An isoleucine lies exposed on a helix of the bacterial phosphohistidine phosphatase SixA, with lysines and an arginine close by. It belongs to the mostly helical site where a nanobody is modelled here. All structures and outcomes below are computed predictions, untested by experiment.

Target sequence: MKLLIIRHADALDIDGNSIRTDFERPLSEKGIKQSIRLRKSLENAHLMPEIVLSSPLIRTSQTSKLVFPDIFSQNKSYFERSKLQPGAYPEIICKIIKEFNPKSAAFVGHMPDVGVFVSWLIGASGANIEMEKCGAAFIEFNGFPRQGTGSLRWLVGPQWKYR

Starting nanobody: QVQLQESGGGLVQAGGSLRLSCAVSGITFSSSTMYWYRQAPGKQRELVAIIFTKGLTMYADSAKGRFTISRDNTKNTVYLQMDNLKPEDTAVYYCNAEFRYEFYWGQGTQVTVSS

The predicted pose of the binder on its target:
Amino acid sequence: MKLLIIRHADALDIDGNSIRTDFERPLSEKGIKQSIRLRKSLENAHLMPEIVLSSPLIRTSQTSKLVFPDIFSQNKSYFERSKLQPGAYPEIICKIIKEFNPKSAAFVGHMPDVGVFVSWLIGASGANIEMEKCGAAFIEFNGFPRQGTGSLRWLVGPQWKYR
Amino acid sequence: QVQLQESGGGLVQAGGSLRLSCAVSGITFSSSTMYWYRQAPGKQRELVAIIFTKGLTMYADSAKGRFTISRDNTKNTVYLQMDNLKPEDTAVYYCNAEFRYEFYWGQGTQVTVSS
């Protein structure tokens, strides 16, 4: 199985006017550009997934739409789950992935959750995996994802370009 | 030469409607993702709406339920229908195109909503 793990792109702060809660924080213009750059890189690498799983927060939903717009076009391959909000832990993320039995997936989430999930998948105990906003990790598995079974192919920040 | 030309701005009373248009030339419009941004005085430019090449749309929360983005690929034109306008919608509205991962900007059109 092929798995992409993505931290949401740069987002605006709460302003007390149109942005009143953390849930509602939308992407910044910087975050939109970061998302388009990641989309280009993933398209060039031929790594567009069968399904996308996202935290329901606005910044993760918007990142998902900008990185994977074709996922939304023709079929139900985009899913939000309340248990993927900040505080999501590795076992629950894997359980949700198993519901779909995909050959490839992307998970769009938050720090520290995404860093903890990468560390857990590759068998690292307590490793500090820093994922930048709109950063991505690509992990491969011989079967379904479970603790210590992942091969980390790469981990990149938002400035990375695939030729 | 890529050109984005906004039109349809103006002065309108609160509760009124405007339809913005943006005519695009110099790129393949049907392969472009189209954006509307706005910038009020003293504020950062903010996203209003997106329409992707295959018709998926995305709206800022401030625009949901009041604004509708649409496109006409035969006229190389993107539209923003703005209904139930509020004084807070007063801004310069910018058309923005993404084509082959590059961004192109219009000059903007002023929208002024009086109370």
């Amino acid at each position: 199985m092929k798995l992409l793990i993505i931290r949401h792109a740069d987002a605006l702060d709460i302003d007390g006017n149109s942005i009143r809660t953390d849930f509602e924080r939308p992407l910044s213009e910087k975050g939109i550009k970061q998302s388009i750059r990641l989309r280009k890189s993933l398209e060039n690498a031929h790594l567009m997934p069968e399904i996308v799983l996202s935290s329901p927060l606005i910044r993760t939903s918007q990142t998902s739409k900008l990185v994977f717009p074709d996922i939304f076009s023709q079929n139900k391959s985009y899913f939000e789950r309340s248990k993927l909000q900040p505080g999501a832990y590795p076992e629950i993320i894997c359980k949700i992935i198993k519901e779909f039995n995909p050959k490839s997936a992307a998970f769009v989430g938050h720090m520290p959750d995404v860093g903890v999930f990468v560390s857990w998948l590759i068998g690292a105990s307590g490793a500090n995996i820093e994922m930048e906003k709109c950063g991505a990790a690509f992990i491969e598995f011989n079967g379904f994802p479970r603790q210590g079974t992942g091969s980390l192919r790469w981990l990149v920040g938002p400035q990375w370009k695939y030729r | 030469q890529v050109q984005l030309q906004e039109s349809g701005g103006g002065l309108v009373q609160a509760g009124g409607s405007l339809r913005l248009s943006c005519a695009v030339s110099g790129i393949t419009f049907s392969s472009s993702t189209m954006y509307w941004y706005r910038q009020a005085p003293g504020k950062q430019r903010e996203l209003v709406a997106i329409i992707f090449t295959k018709g998926l749309t995305m709206y800022a929360d401030s625009a949901k339920g009041r604004f509708t983005i649409s496109r006409d690929n035969t006229k190389n034109t993107v539209y923003l229908q703005m209904d139930n306008l509020k004084p807070e919608d007063t801004a310069v509205y910018y058309c923005n195109a993404e084509f082959r991962y590059e961004f192109y900007w219009g000059q903007g059109t002023q929208v002024t909503v009086s109370s």

Numbering is sequential along each chain, with no antibody scheme applied. That isoleucine is the target's Ile36, and the nanobody's CDR3 covers it with Glu98, Tyr101 and Phe103. CDR2 lies along the target from Gln62 to Phe72, while CDR1 and framework residues meet the target's Glu29 and Ile32. Every mutation is in the nanobody, and each variant is built on and compared with the reference, the best design so far.

Would Lys54→Tyr be a gain or a loss for binding?

Prediction: A large loss. This CDR2 lysine forms a salt bridge with the target's Asp70. Tyrosine instead touches the target's Pro69 and Ser73 and hydrogen-bonds to the Pro69 backbone, and the pose shifts. In this loop, the new contacts apparently do not repay the lost charge pair.

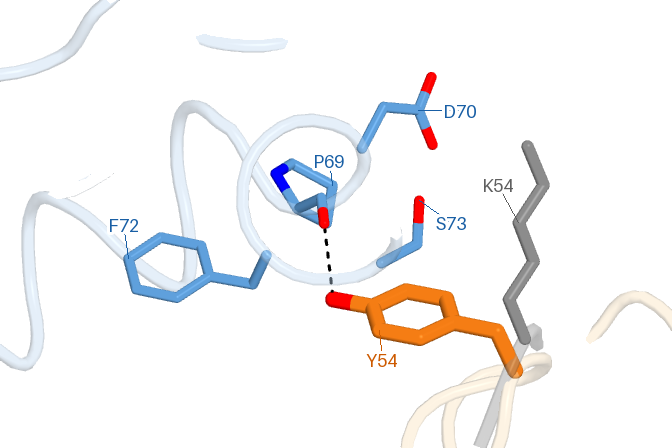
Lys54→Tyr, with the old side chain gray, the new one orange and the target's Pro69, Asp70, Phe72 and Ser73 blue. In every panel, a dashed line is a polar contact in that particular model; the description keeps to bonds found in a majority of the models.

Should Ser31→Leu + Lys54→Tyr + Phe103→Leu be a priority to make?

Prediction: No, binding falls. Tyr54 makes the same trade as before, and the nanobody's Phe52 loses the target's Leu66. Position 31 in CDR1 has no lasting contact either way, and Leu103 keeps the target's Lys33 and Ile36. The drop is smaller than with Tyr54 alone, but neither leucine can be singled out as the reason.

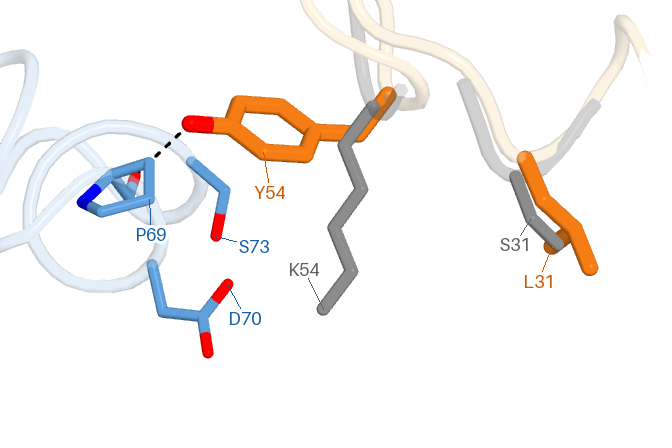
Lys54→Tyr and Ser31→Leu, with the target's Pro69, Asp70 and Ser73.

Does Leu56→Val + Tyr59→Ser + Tyr101→Gly do anything to binding?

Prediction: Yes, it weakens it greatly, and no reliable pose emerges. In the reference, Tyr101 lies against the target's Ile36 and Lys40 and hydrogen-bonds to Glu43; glycine has no side chain for either job. That is a likely cause, although valine also shortens the side chain that meets the target's Phe72. Tyr59 has no consistent contact to lose.

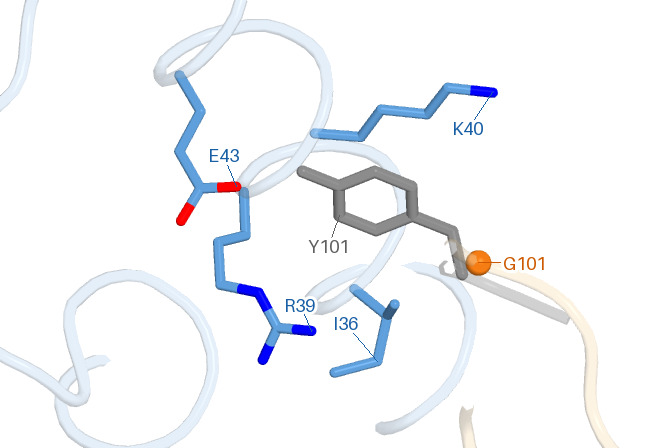
Tyr101→Gly laid onto the reference pose, with the target's Ile36, Arg39, Lys40 and Glu43.

What does Lys54→His + Met58→His + Tyr101→Arg do to the strength of the complex?

Prediction: Weakens it severely, leaving the nanobody's placement uncertain. Histidine, mostly uncharged, is a poor substitute for Lys54's salt bridge or for flexible Met58, which rests on the target's Gln62 and Lys65. Arg101 would bring positive charge near the target's Arg39 and Lys40. Any of these could contribute.

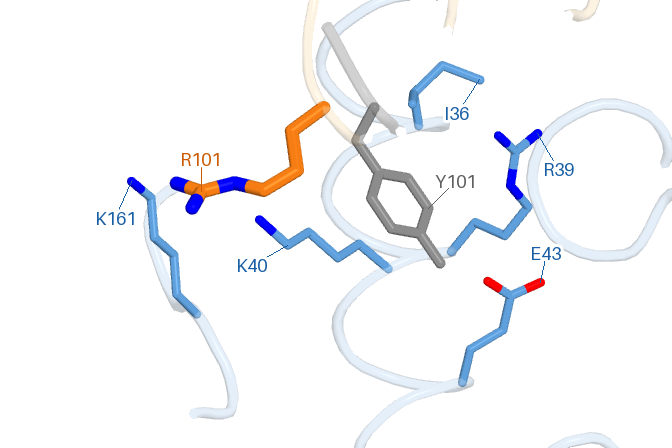
Tyr101→Arg laid onto the reference pose, with the target's Ile36, Arg39, Lys40 and Glu43.

Is Ile50→Leu + Glu98→Asp + Phe103→Leu a gain or a loss?

Prediction: A large loss, which the contacts do not explain. Position 50 in CDR2 still grazes the target's Leu66, Asp98 keeps Ile36 and the salt bridge to Arg39, and Leu103 keeps its partners. The nanobody's Tyr101 even adds contact with Arg39. Conservative mutations can evidently be costly together.

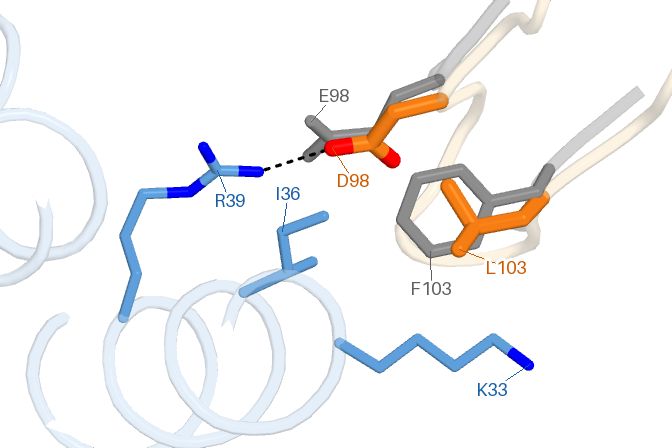
Glu98→Asp and Phe103→Leu, with the target's Lys33, Ile36 and Arg39.

Does Ile50→Phe + Phe52→Pro + Leu56→Gly deserve priority?

Prediction: No, binding declines. The bigger Phe50 reaches the target's Lys65 and Leu66, but Pro52 gives up Leu66 and Pro69, and Gly56 gives up Phe72. The added ring seems unable to make up for so much hydrophobic surface stripped from CDR2.

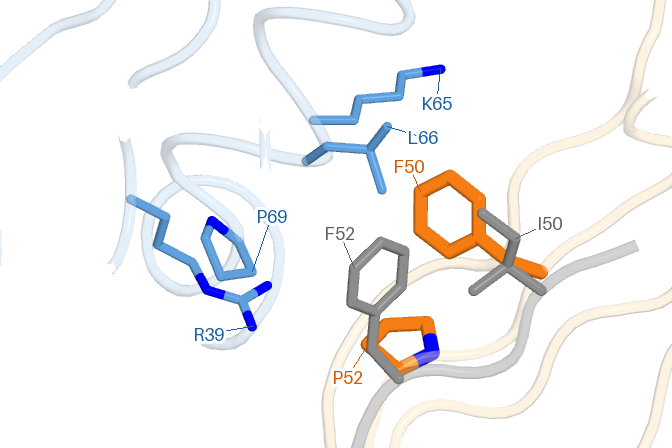
Phe52→Pro and Ile50→Phe, with the target's Lys65, Leu66 and Pro69.

Does Tyr101→Asp affect binding at all?

Prediction: Yes, it weakens it drastically, with no dependable pose. This variant isolates position 101. An acid might seem suited to the target's Arg39 and Lys40, but aspartate is too short to cover Ile36 as the ring does, and it would face the like charge of Glu43. Losing the tyrosine probably contributes to the earlier glycine and arginine results too.

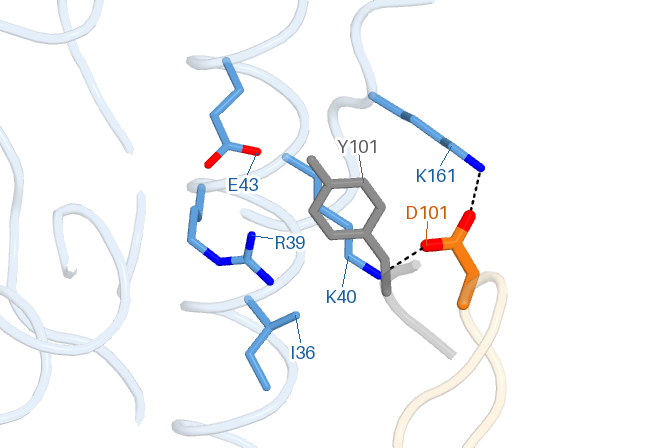
Tyr101→Asp, with the target's Ile36, Arg39, Lys40 and Glu43.

How does Thr53→Lys + Lys54→Tyr + Leu56→Asn change the strength of the complex?

Prediction: Strengthens it, and this variant becomes the reference. Tyr54 leaves the target's Asp70 for Ser73, while Lys53, replacing a threonine with no stable contact, brushes Asp70. Asn56 keeps the target's Phe72 and adds Ser73, and the nanobody's Phe52 now reaches Phe72 too. Since Tyr54 alone is harmful, its neighbours evidently matter, perhaps by keeping a positive charge near Asp70 and letting the loop settle closer.

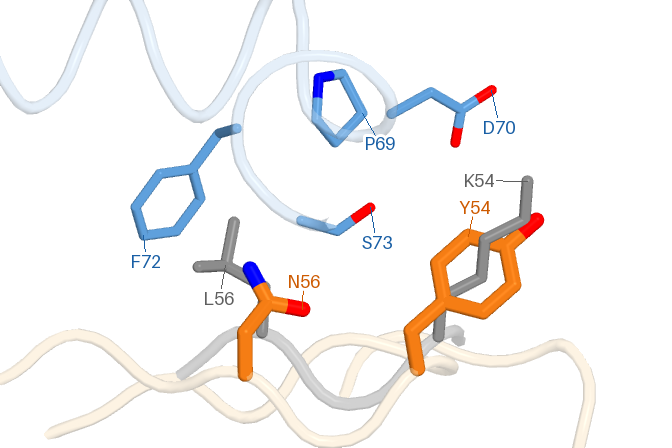
Leu56→Asn and Lys54→Tyr, with the target's Pro69, Asp70, Phe72 and Ser73.

Would Tyr54→Leu + Asn56→Ile + Tyr101→Asp help or hurt binding?

Prediction: It hurts badly. Asp101 only skims the target's Lys40 and Asn44, abandoning Ile36, Arg39 and Glu43, and Leu54 makes just glancing contact with Asp70 and Ser73. The nanobody shifts: Ile56 gains the target's Lys65 and Met58 gains Leu66, but Tyr35 loses Ile32, Tyr37 loses Glu29 and Phe52 loses Phe72. Asp101 is the leading suspect, given its effect alone.

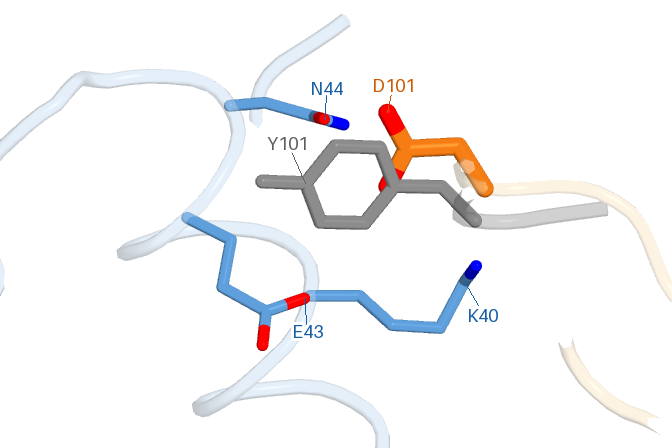
Tyr101→Asp, with the old binder laid onto the new pose and the target's Lys40, Glu43 and Asn44.

Should Phe103→Leu be prioritized?

Prediction: Yes, binding rises, and the mutation joins the reference. Phenylalanine touches the target's Ile32, Lys33 and Ile36, whereas leucine keeps only Lys33 and Ile36. The contacts alone do not account for the gain; a smaller aliphatic side chain may simply fit the helix more comfortably. Its earlier appearances in losing combinations say little about its own effect.

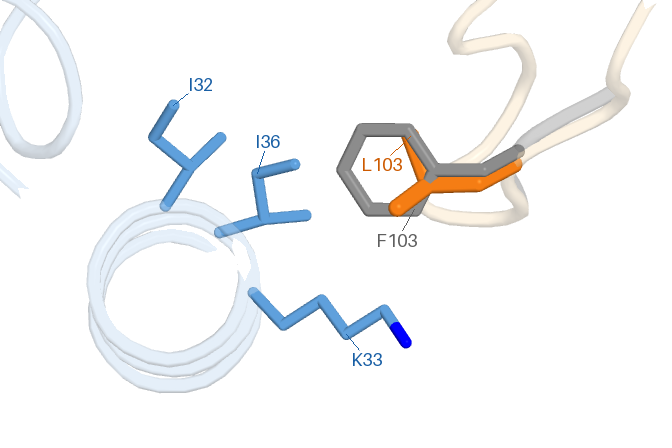
Phe103→Leu, with the target's Ile32, Lys33 and Ile36.

Does Phe52→Leu make any difference to binding?

Prediction: Yes, it weakens it sharply. The ring spans the target's Leu66, Pro69 and Phe72, and leucine misses Leu66. Farther away, framework Tyr37 and Leu47 lose the target's Ile32, despite new contacts from the nanobody's Glu46, Asp61 and Tyr101 to the target's Ser18, Glu24 and Arg39, respectively. The full ring may help seat the whole interface.

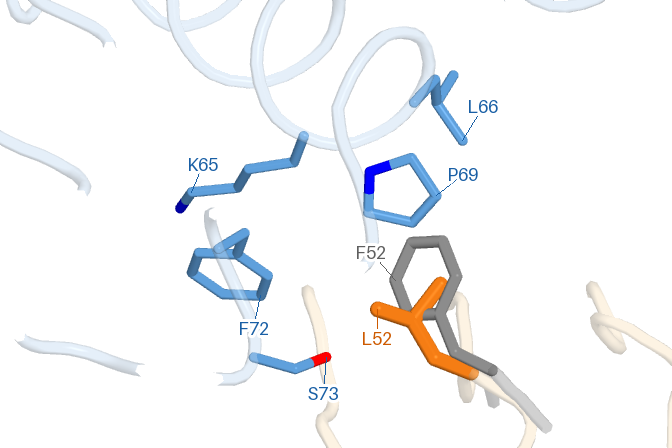
Phe52→Leu, with the target's Leu66, Pro69 and Phe72.

What does Asn56→Ile do to the complex?

Prediction: Weakens it. Isoleucine touches the same target residues, Phe72 and Ser73, but the nanobody's Phe52 loses Phe72. That contact is also absent with the original Leu56, suggesting that small, polar asparagine leaves room for it, or shapes the loop, in a way these hydrophobic residues do not.

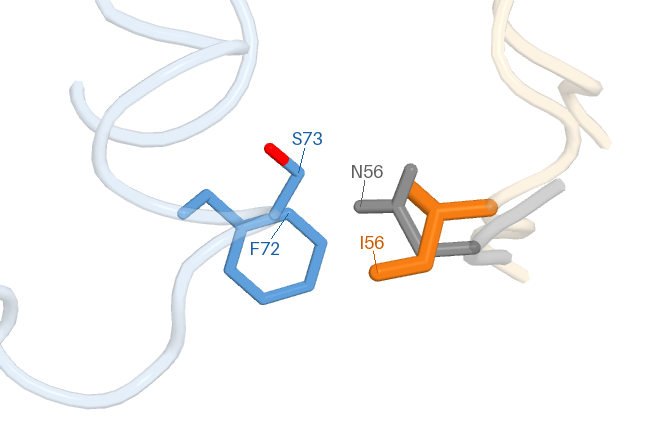
Asn56→Ile, with the target's Phe72 and Ser73.

Is Tyr35→Pro + Tyr54→Lys + Met58→Pro a gain or a loss for binding?

Prediction: A heavy loss, without a credible pose. In the reference, CDR1's Tyr35 bridges the target's Ile32 and Leu66, Tyr54 meets Ser73 and Gln74, and Met58 meets Gln62 and Lys65. All these side chains go at once, and prolines, lacking a backbone NH, may also disrupt the nanobody's strands.

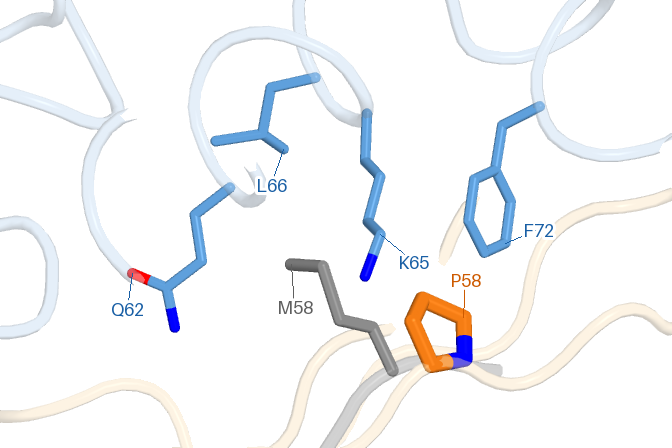
Met58→Pro, with the target's Gln62, Lys65, Leu66 and Phe72.

Should Tyr54→Ala + Thr57→Ser + Tyr101→His move up the queue?

Prediction: No, binding falls steeply and the pose is unresolved. Alanine removes the ring beside the target's Ser73 and Gln74, while Thr57 has only a faint contact with Phe72 at stake. Histidine is aromatic but shorter than tyrosine, so it may fail to span the target's Ile36, Lys40 and Glu43.

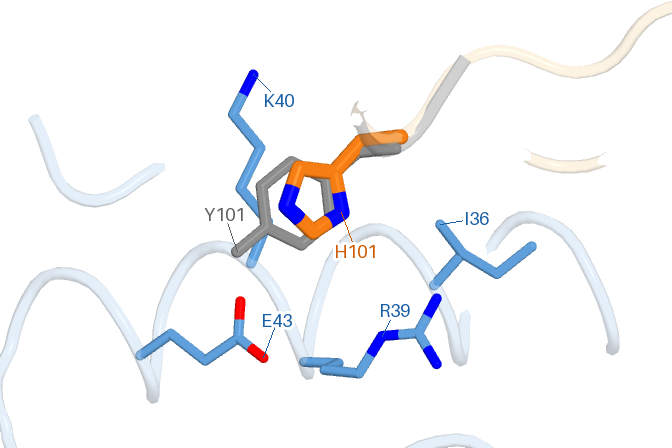
Tyr101→His, with the target's Ile36, Arg39, Lys40 and Glu43.

Does Phe52→Tyr + Thr57→Ile + Tyr101→His alter binding?

Prediction: Yes, it weakens it greatly, again with no trustworthy pose. His101 is shared with the previous variant, which casts suspicion on it without isolating it. Tyr52 would also bring a hydroxyl to the target's nonpolar Leu66, Pro69 and Phe72 patch, and Ile57 adds bulk at its edge.

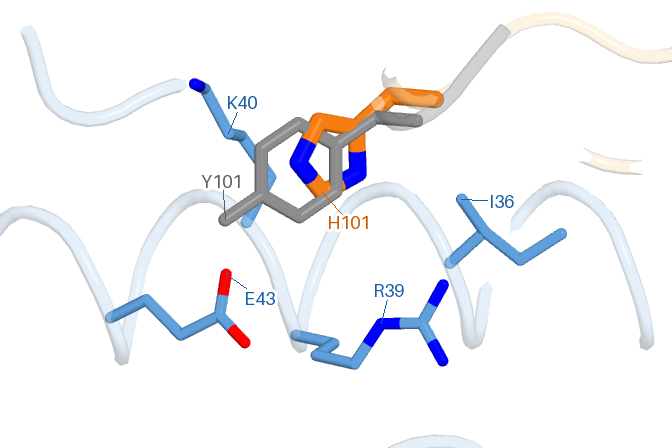
Tyr101→His, shown beside the target's Ile36, Arg39, Lys40 and Glu43.

What does Tyr54→Trp do to the strength of the complex?

Prediction: Nothing notable, so the reference stays. Tryptophan keeps the target's Ser73 and exchanges Gln74 for Pro69 and Asp70. In the remodelled loop, this edge position seems to accept either large ring.

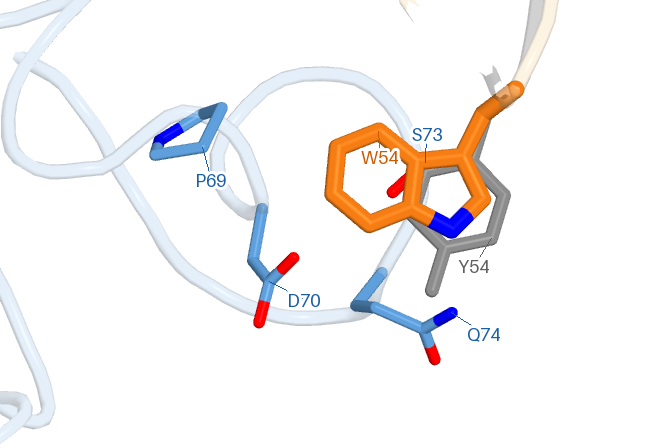
Tyr54→Trp, with the target's Pro69, Asp70, Ser73 and Gln74.

The best design overall carries Thr53→Lys + Lys54→Tyr + Leu56→Asn + Phe103→Leu. It is predicted to bind far better than the starting nanobody, with a confidently modelled interface.

Final nanobody: QVQLQESGGGLVQAGGSLRLSCAVSGITFSSSTMYWYRQAPGKQRELVAIIFKYGNTMYADSAKGRFTISRDNTKNTVYLQMDNLKPEDTAVYYCNAEFRYELYWGQGTQVTVSS

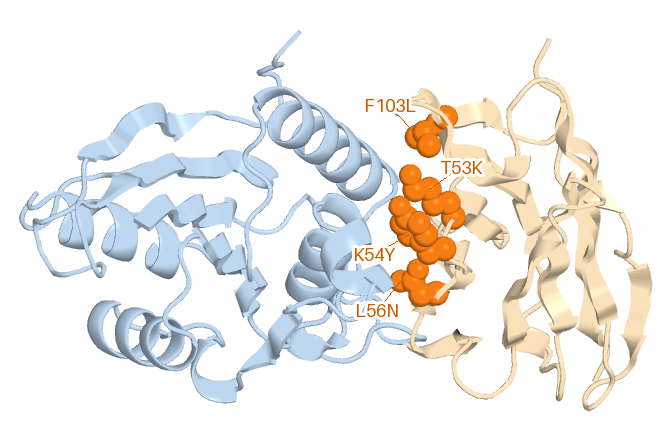
The final complex, with the target pale blue, the nanobody pale orange and the side chains that differ from the start as orange spheres.

Against this target, the predictions favor a nanobody with aromatic anchors in both CDR3 and CDR2. Tyr101 covers the target's Ile36 and Lys40 while hydrogen-bonding to Glu43, and Phe52 spans the target's Leu66, Pro69 and Phe72. Around them, the predictions prefer leucine to phenylalanine at 103, asparagine to isoleucine at 56, and tyrosine or tryptophan at 54 when accompanied by Lys53 and Asn56.

The favored design also keeps salt bridges from Glu98 to the target's Arg39 and from Arg45 to the target's Glu29, along with packing by its own Tyr35, Tyr37, Leu47, Ile50, Met58 and Trp105, though none of these is tested alone. The predictions argue against replacing Tyr101, shrinking Phe52, or giving up the lysine at 54 with the rest of CDR2 unchanged. Prolines at interface positions appear only in losing combinations and are best treated with caution.